# Reading a nanobody interface with a cupin protein

The starting design is a 123-residue nanobody (VHH) whose three binding loops, CDR1 to CDR3, rest against loops and strands of its target, a cupin domain-containing protein. All structures and outcomes here are computed predictions, with no binding measurements behind them.

Target sequence: MGYRIVDPDDVEVPEGRPCEYRSLTDAGDLDNMAVNLFRADPGEQVPLAYHYHETQEEAFFVLSGTLSVETPERTYEVPEGHLFTVDPESPQRAHNPEDADERVELLAVGAPPAPDDAVAYDPEDD

Starting nanobody: QVQLQESGGGLVQAGGSLRLSCAASGRTPPIQIMGWFRQAPGKEREFVTAIFWVGGNSNYADSVKGRFTISRDNAKNTAYLQMNSLKPEDTAVYYCAGSKNIETYSESAFAYWGQGTQVTVSS

The predicted pose of the binder on its target:
């Protein structure tokens, strides 16, 4: 039981991610959802690879810039101030294109928390 | 029991090439990423490269980009590391590693490790 304010600038950026990632989940002591901040320069991507989650639904709220999301249906362009939602078993790759004019910043929320829930997807696999 | 086994290490002159292999034997674990780490004497183990089993996406440490190429043969449960233009600084024990976590290349995400193979690059 309790309340916390998290300043993202106090959260460490770990190695091994394809863009700047901060876990507000851990810093906020959240148990029932994941809340993460991503900042991707032009040419960077949010996930390591095209993937889907077996059970987790995700939401991406774009704080600045424009987020490009590749999916099997089409590529979506999500402008600043908009929410993009992803159902379980829906492959996607969120990124900032190489030719973008600015960095994209987004808040990602996922529920339920689901370690080992993500599965790599090959968009070229027929 | 799952085993990762490296092969192909050895002694090579600077500017030369080597190809490492990493074969999975026994029961195949739910590995989604195969990678290579290396550890030089007196140094911490460092990420070299990794590849996704599905899709073939790969990533390289800056120090090896353009010189090293990772590939995989899913039918043989084997990953390969082609090392070209080798430098004395590449001298290290090279470890094959596997991960089921597709969110990060952080070393702590890799749960499966080979015993390592020595690569020595002479000047």

Numbering runs sequentially along each chain, without an antibody scheme, and residues belong to the binder unless marked as the target's.

In CDR1, Gln32 hydrogen-bonds to the backbone of target Ala118 and Ala120. In CDR2, Phe52 covers target Leu48, Ala49 and Ala120, while Val54 meets target Ala120, Tyr121 and Asp122. In CDR3, Ile102 nestles against target His51, Ala118, Val119 and Ala120, and Glu103 through Tyr105 hydrogen-bond to the target's Gly16–Arg17 loop.

Each trial modifies the parent, the best design so far, and is compared with it.

## Trial 1

What does F52I + N57D + S106R do?

Result: The modelled interface improves, and this variant becomes the parent. Arg106 forms a salt bridge with target Asp26, where serine only grazed target Glu15 and Gly16. Ile52 retains just target Ala49, and Asp57 remains peripheral. Thr104 and Tyr105 lose their hydrogen bonds to target Gly16, while Asn101 gains one to the backbone of target Pro115. The new charge pair may help, but no substitution is tested alone.

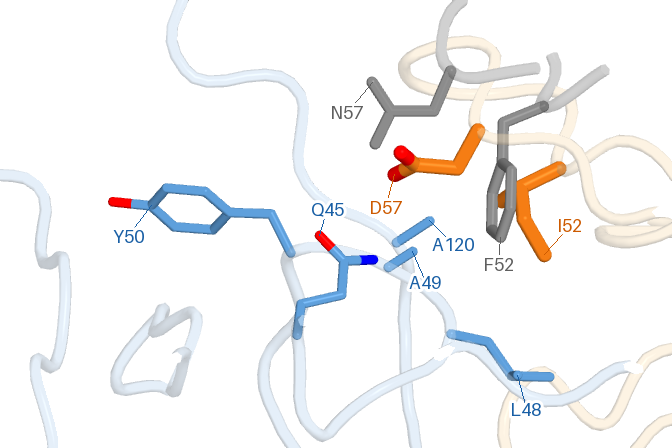
F52I and N57D near target Gln45, Leu48, Ala49 and Tyr50, with old side chains gray, new ones orange and target residues blue. Throughout, dashed lines are the polar contacts of just the one model drawn; the description keeps to bonds found in a majority of the models.

## Trial 2

How does I31L fare?

Result: It is predicted to be harmless but no real gain, so the parent stays. Neither isomer makes lasting contact with the target from this CDR1 position, which probably explains the indifference.

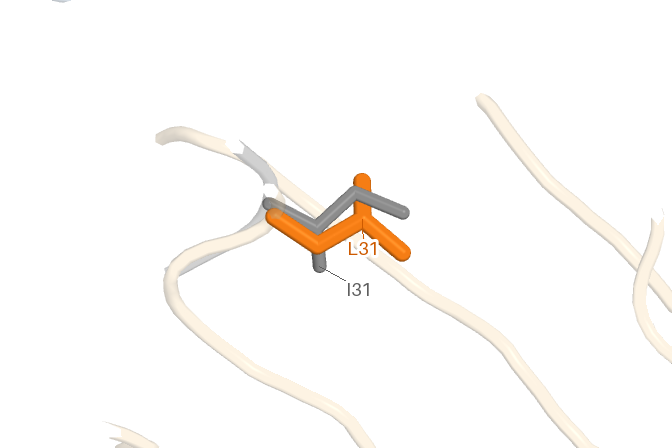
I31L, with no target residue close enough to draw.

## Trial 3

What follows from G55R + I102W + E103Y?

Result: The combination is predicted to destabilize the complex severely, and it is dropped. The variant cannot be placed reliably, so its contacts are unknown. In the parent, Ile102 and Glu103 both lie against target Ala118, and Gly55 skims target Asp122. Two aromatic rings may overcrowd the CDR3 site, although Arg55 could also contribute.

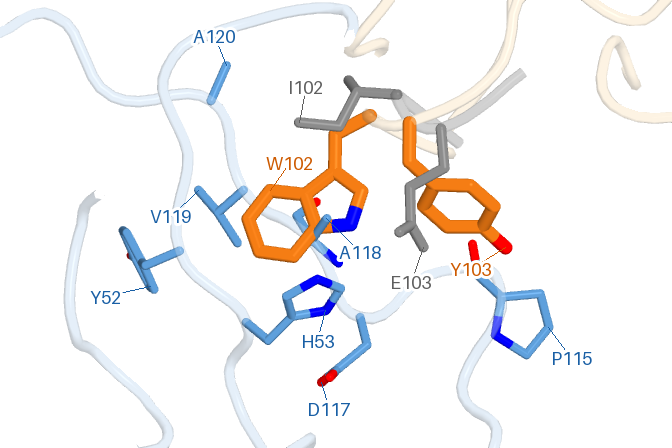
I102W and E103Y, laid onto the parent's pose, near target His53, Pro115 and Ala118 through Ala120.

## Trial 4

What is the effect of N101Q?

Result: The modelled interface deteriorates sharply, and the parent stands. Asn101 hydrogen-bonds to the backbone of target Pro115. Glutamine, one methylene longer, rests against target Pro115 and Asp116 and bonds to the aspartate instead. Since both side chains carry an amide, reach and geometry seem to matter more than simply having a hydrogen bond.

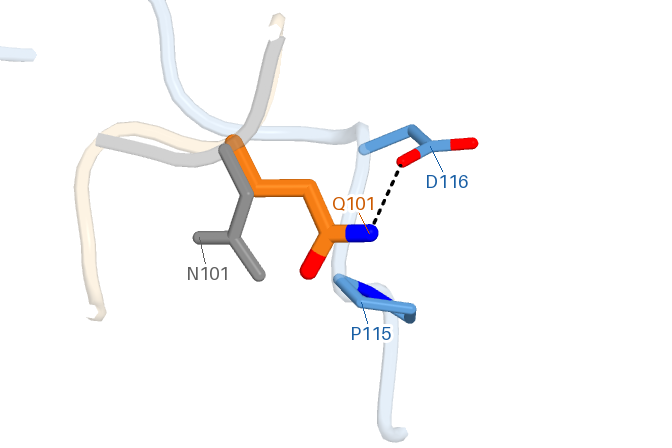
N101Q beside target Pro115 and Asp116.

## Trial 5

How does I52V + D57Y + Y105H compare with the parent?

Result: It is predicted to be harmful and is not kept. Tyr57 spreads over target Gln45, Ala49, Tyr50 and Arg93, where aspartate made only glancing contact. Val52 adds target Leu48, which His105 also touches while hydrogen-bonding to the backbone of target Gly16. These richer contacts do not explain the setback.

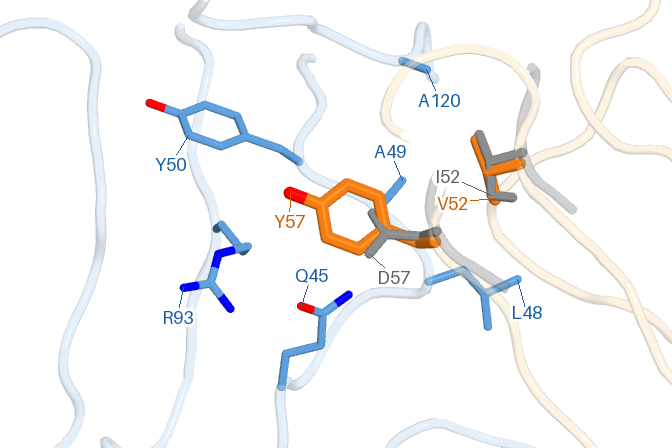
D57Y and I52V among target Gln45, Leu48, Ala49, Tyr50 and Arg93.

## Trial 6

What happens with V54F + I102H + Y105H?

Result: This set is predicted to be very harmful, leaving the parent in place. No dependable binding arrangement emerges. Val54 and Ile102 normally flank target Ala120, and Tyr105 leans on target Gly16 and Leu48. Phenylalanine may be too bulky, or histidine too polar, for these largely nonpolar contacts.

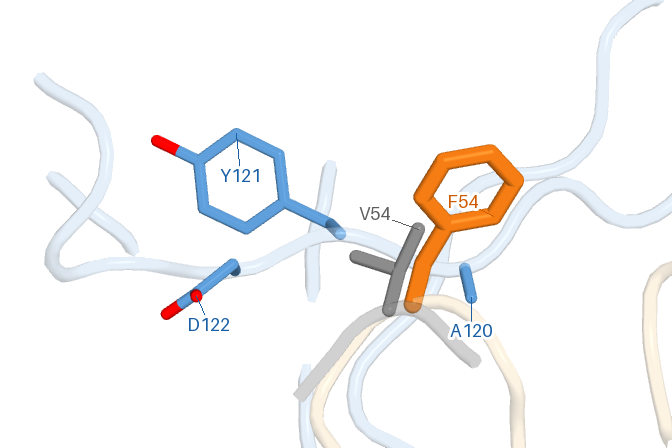
V54F, laid onto the parent's pose, beside target Ala120, Tyr121 and Asp122.

## Trial 7

What does I33V change?

Result: It is predicted to stabilize the complex and is carried forward. Ile33 in CDR1 only brushes target Leu48, and the shorter valine has no persistent partner. Elsewhere, Asp57 gains a hydrogen bond to target Gln45, Asn59 meets target Gly16, and framework Asp62 reaches target Glu15. Trimming this side chain may let the neighboring binder surface settle closer.

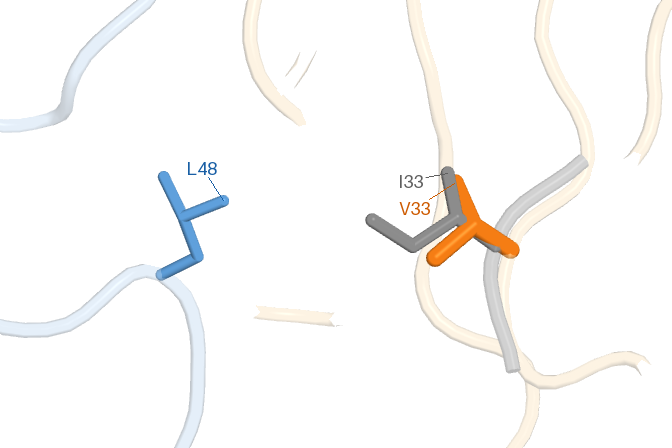
I33V near target Leu48.

## Trial 8

How does the complex respond to Q32L + K100G + I102R?

Result: The modelled interface deteriorates greatly, and the variant is discarded. Its position on the target is uncertain, but chemistry suggests several causes. Leucine cannot reproduce the side-chain hydrogen bonds of Gln32, glycine removes the lysine lying against target Asp116, and arginine puts a long, charged group into the mostly nonpolar site of Ile102.

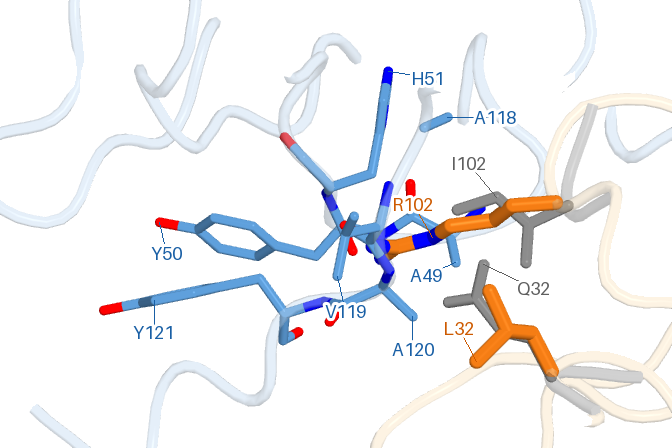
I102R and Q32L, laid onto the parent's pose, near target His51 and Ala118 through Tyr121.

## Trial 9

What comes of V54A + K100Q + R106W?

Result: Together they are predicted to destabilize the complex, so the parent remains. Ala54 keeps target Ala120 but falls short of target Tyr121 and Asp122. Gln100 loosens the contact with target Asp116, and Trp106 forfeits the salt bridge to target Asp26. Reduced packing and lost positive charge are both plausible costs.

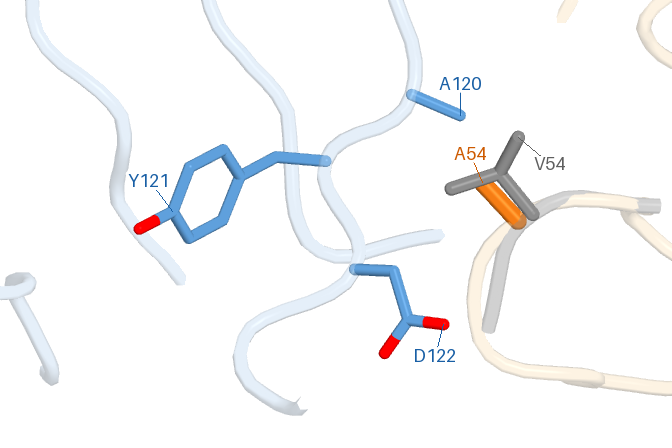
V54A beside target Ala120, Tyr121 and Asp122.

## Trial 10

Where does E103N + Y105W + R106K lead?

Result: These CDR3 substitutions are predicted to be strongly harmful and are set aside. The variant has no trustworthy placement. In the parent, Glu103 hydrogen-bonds to target Arg17 and His53, Tyr105 touches target Leu48, and Arg106 pairs with target Asp26. Lysine preserves the positive charge, but altered lengths and shapes may spoil the loop's fit.

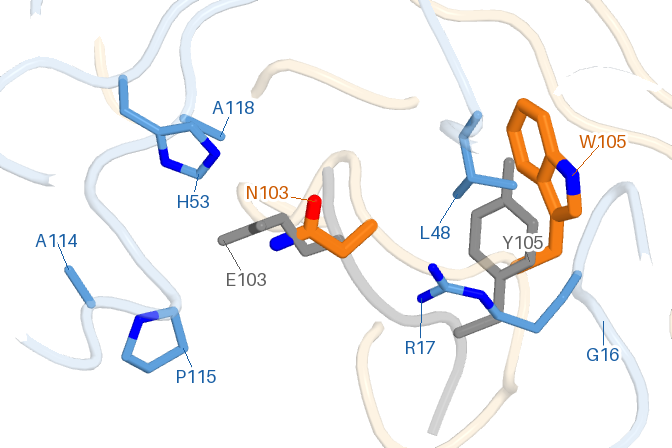
E103N and Y105W near target Gly16, Arg17, Leu48, His53 and Ala118.

## Trial 11

How does I52V + I102V + E103Y perform?

Result: It is predicted to destabilize the complex markedly and is not adopted. No convincing bound arrangement is found. The valines shorten side chains that meet target Ala49 and the target strand around Val119, while tyrosine replaces the glutamate bonded to target His53. Trial 3 also changes positions 102 and 103, casting suspicion on that pair without separating them.

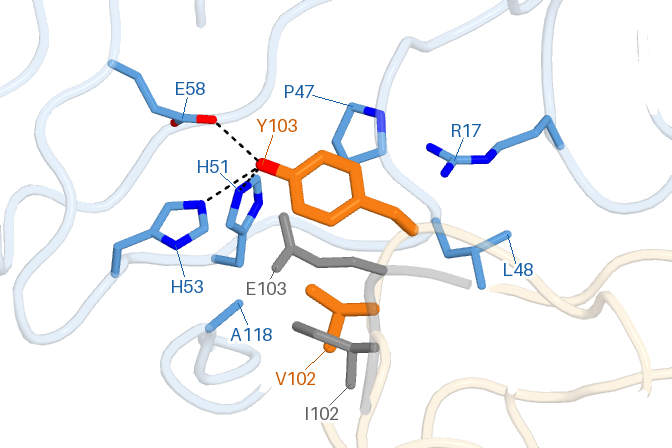
E103Y and I102V near target Arg17, His51, His53, Glu58 and Ala118.

## Trial 12

What does N101R do?

Result: Arginine is predicted to be very harmful, so Asn101 stays. The hydrogen bond to the backbone of target Pro115 survives, and Glu103 no longer sits near the like-charged target Glu58, so the contacts do not account for the loss. Together with N101Q, this suggests that longer side chains fit poorly here.

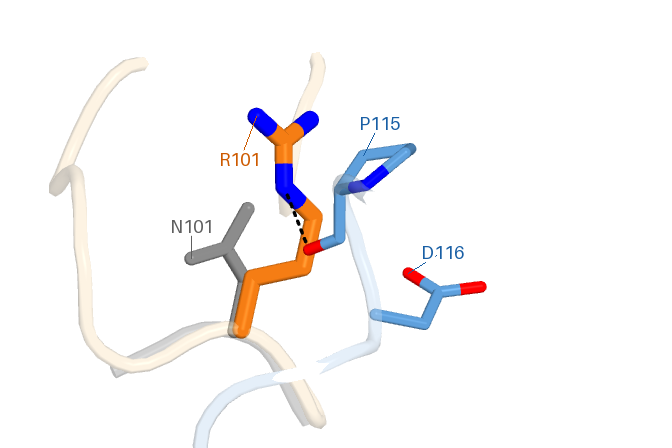
N101R beside target Pro115 and Asp116.

## Trial 13

What is the effect of P29D + P30V + W53L?

Result: The set is predicted to be helpful and gives the new parent. None of these positions holds a stable target contact before or after, so direct interactions offer no explanation. Replacing two CDR1 prolines and a bulky CDR2 tryptophan may let the loops adopt more suitable shapes, though individual contributions are unknown.

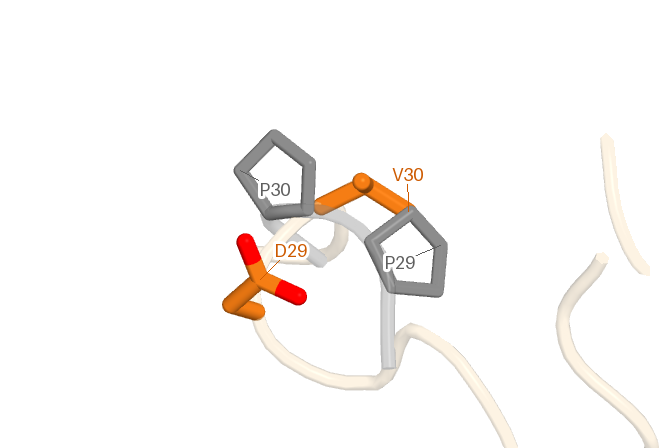
P29D and P30V, with no target residue near enough to show.

## Trial 14

How does N59S + K100G + R106G fare?

Result: The modelled interface deteriorates substantially, and the parent is retained. Ser59 loses target Gly16, and Gly100 loses target Asp116. Gly106 replaces an arginine that only grazes target Asp26 in this parent. Thr104 and Tyr105 regain hydrogen bonds to target Gly16, but Asp57 and Asp62 lose theirs to target Gln45 and Glu15. The glycines may also make CDR3 too flexible.

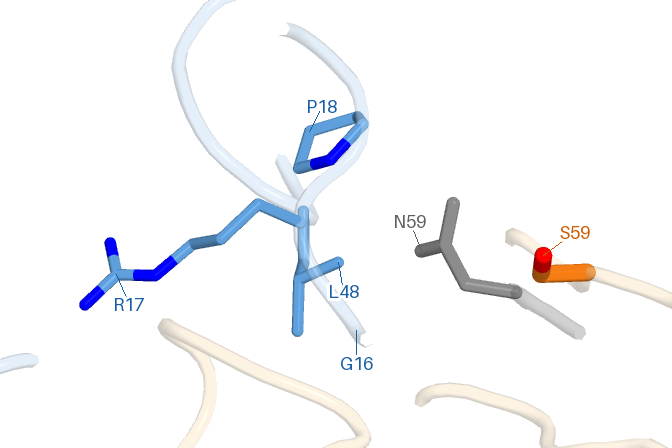
N59S near target Gly16, Arg17, Pro18 and Leu48.

## Trial 15

What follows from Q32L + K100N + Y105L?

Result: They are predicted to destabilize the complex strongly and are rejected. Leu32 gives up the hydrogen bonds to target Ala118 and Ala120, Asn100 disengages from target Asp116, and Ile102 slips off target His51. Leu105 still meets target Leu48. Weakened anchoring around the target strand is a likely cause, consistent with trial 8.

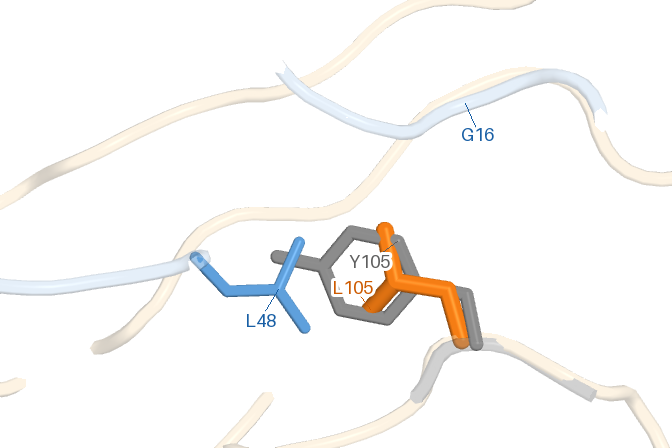
Y105L beside target Gly16 and Leu48.

## Trial 16

What happens with D57Y + N59F + Y105V?

Result: The combination is predicted to be harmful, so the parent is unchanged. Tyr57 trades a hydrogen bond to target Gln45 for packing against target Gln45 and Ala49. Position 59 shifts from target Gly16 to target Pro18 and Leu48, while position 105 moves from target Leu48 to Gly16. The added aromatic surface apparently does not repay what is lost.

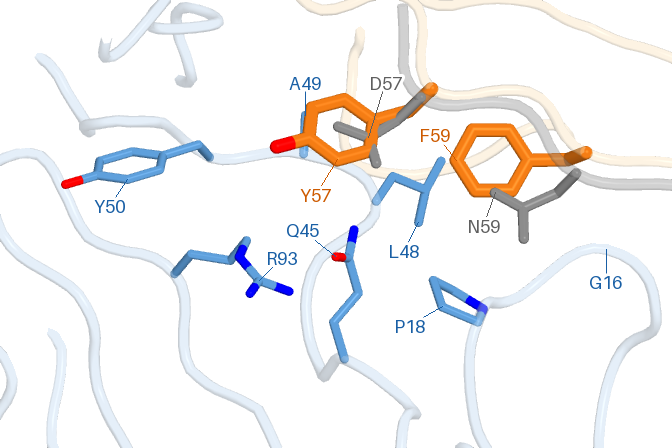
D57Y and N59F near target Gly16, Pro18, Gln45, Leu48 and Ala49.

## Trial 17

How does I52W compare with the parent?

Result: The modelled interface deteriorates badly, and Ile52 stays. Tryptophan touches target Leu48 as well as Ala49, but its neighbors rearrange. Asp57 switches its hydrogen bond from target Gln45 to the backbone of target Tyr50, and Asp62 loses its bond to target Glu15. The large ring may wedge this face out of position.

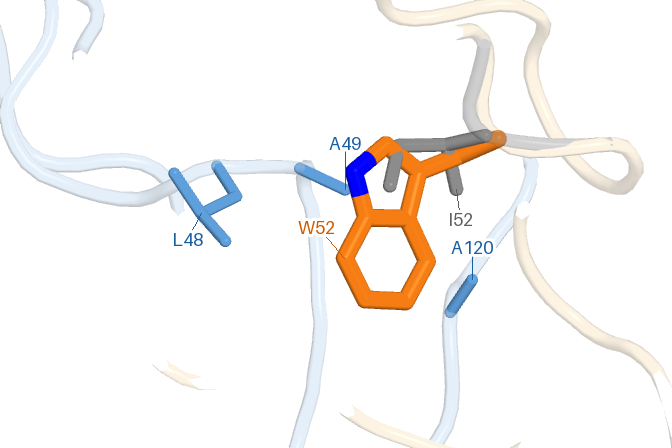
I52W beside target Leu48, Ala49 and Ala120.

## The best design

The design from trial 13 is best overall, carrying P29D + P30V + I33V + F52I + W53L + N57D + S106R. Its modelled interface improves greatly on the start and is predicted with confidence.

Final nanobody: QVQLQESGGGLVQAGGSLRLSCAASGRTDVIQVMGWFRQAPGKEREFVTAIILVGGDSNYADSVKGRFTISRDNAKNTAYLQMNSLKPEDTAVYYCAGSKNIETYRESAFAYWGQGTQVTVSS

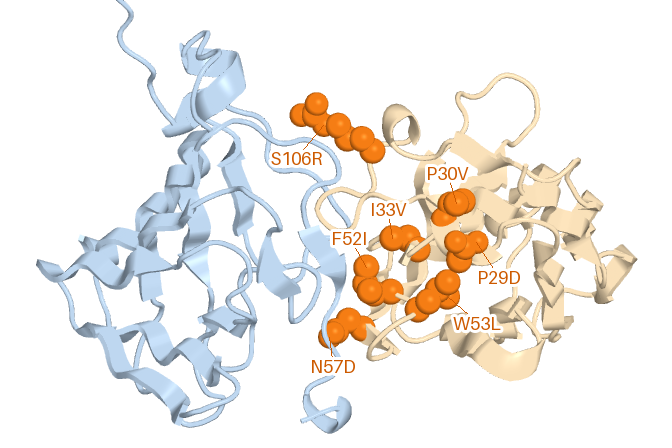
The whole final complex, with the target pale blue, the binder pale orange and side chains that differ from the start as orange spheres.

## What this target wants from a binder

The predictions favor a grip on the target's Ala118–Ala120 strand: an amide at position 32 to bond with its backbone, and branched aliphatic side chains, Ile102 and Val54, alongside. Nearby, they favor Lys100 against target Asp116, Glu103 at target Arg17 and Ala118 despite the neighboring target Glu58, and Tyr105 on target Leu48. Small polar Asp57 and Asn59 suit the rim at target Gln45 and Gly16. Arg106 can reach target Asp26, although that contact fades in the best design. These preferences are inferred from grouped substitutions.

Single substitutions give firmer guidance, and the predictions favor compact residues: valine over isoleucine at 33, isoleucine over tryptophan at 52, and asparagine over glutamine or arginine at 101. The models also argue against crowding the core with rings or stripping CDR3 side chains down to glycine. Extra contacts alone do not ensure better predicted binding, whereas changes just outside the interface can improve it.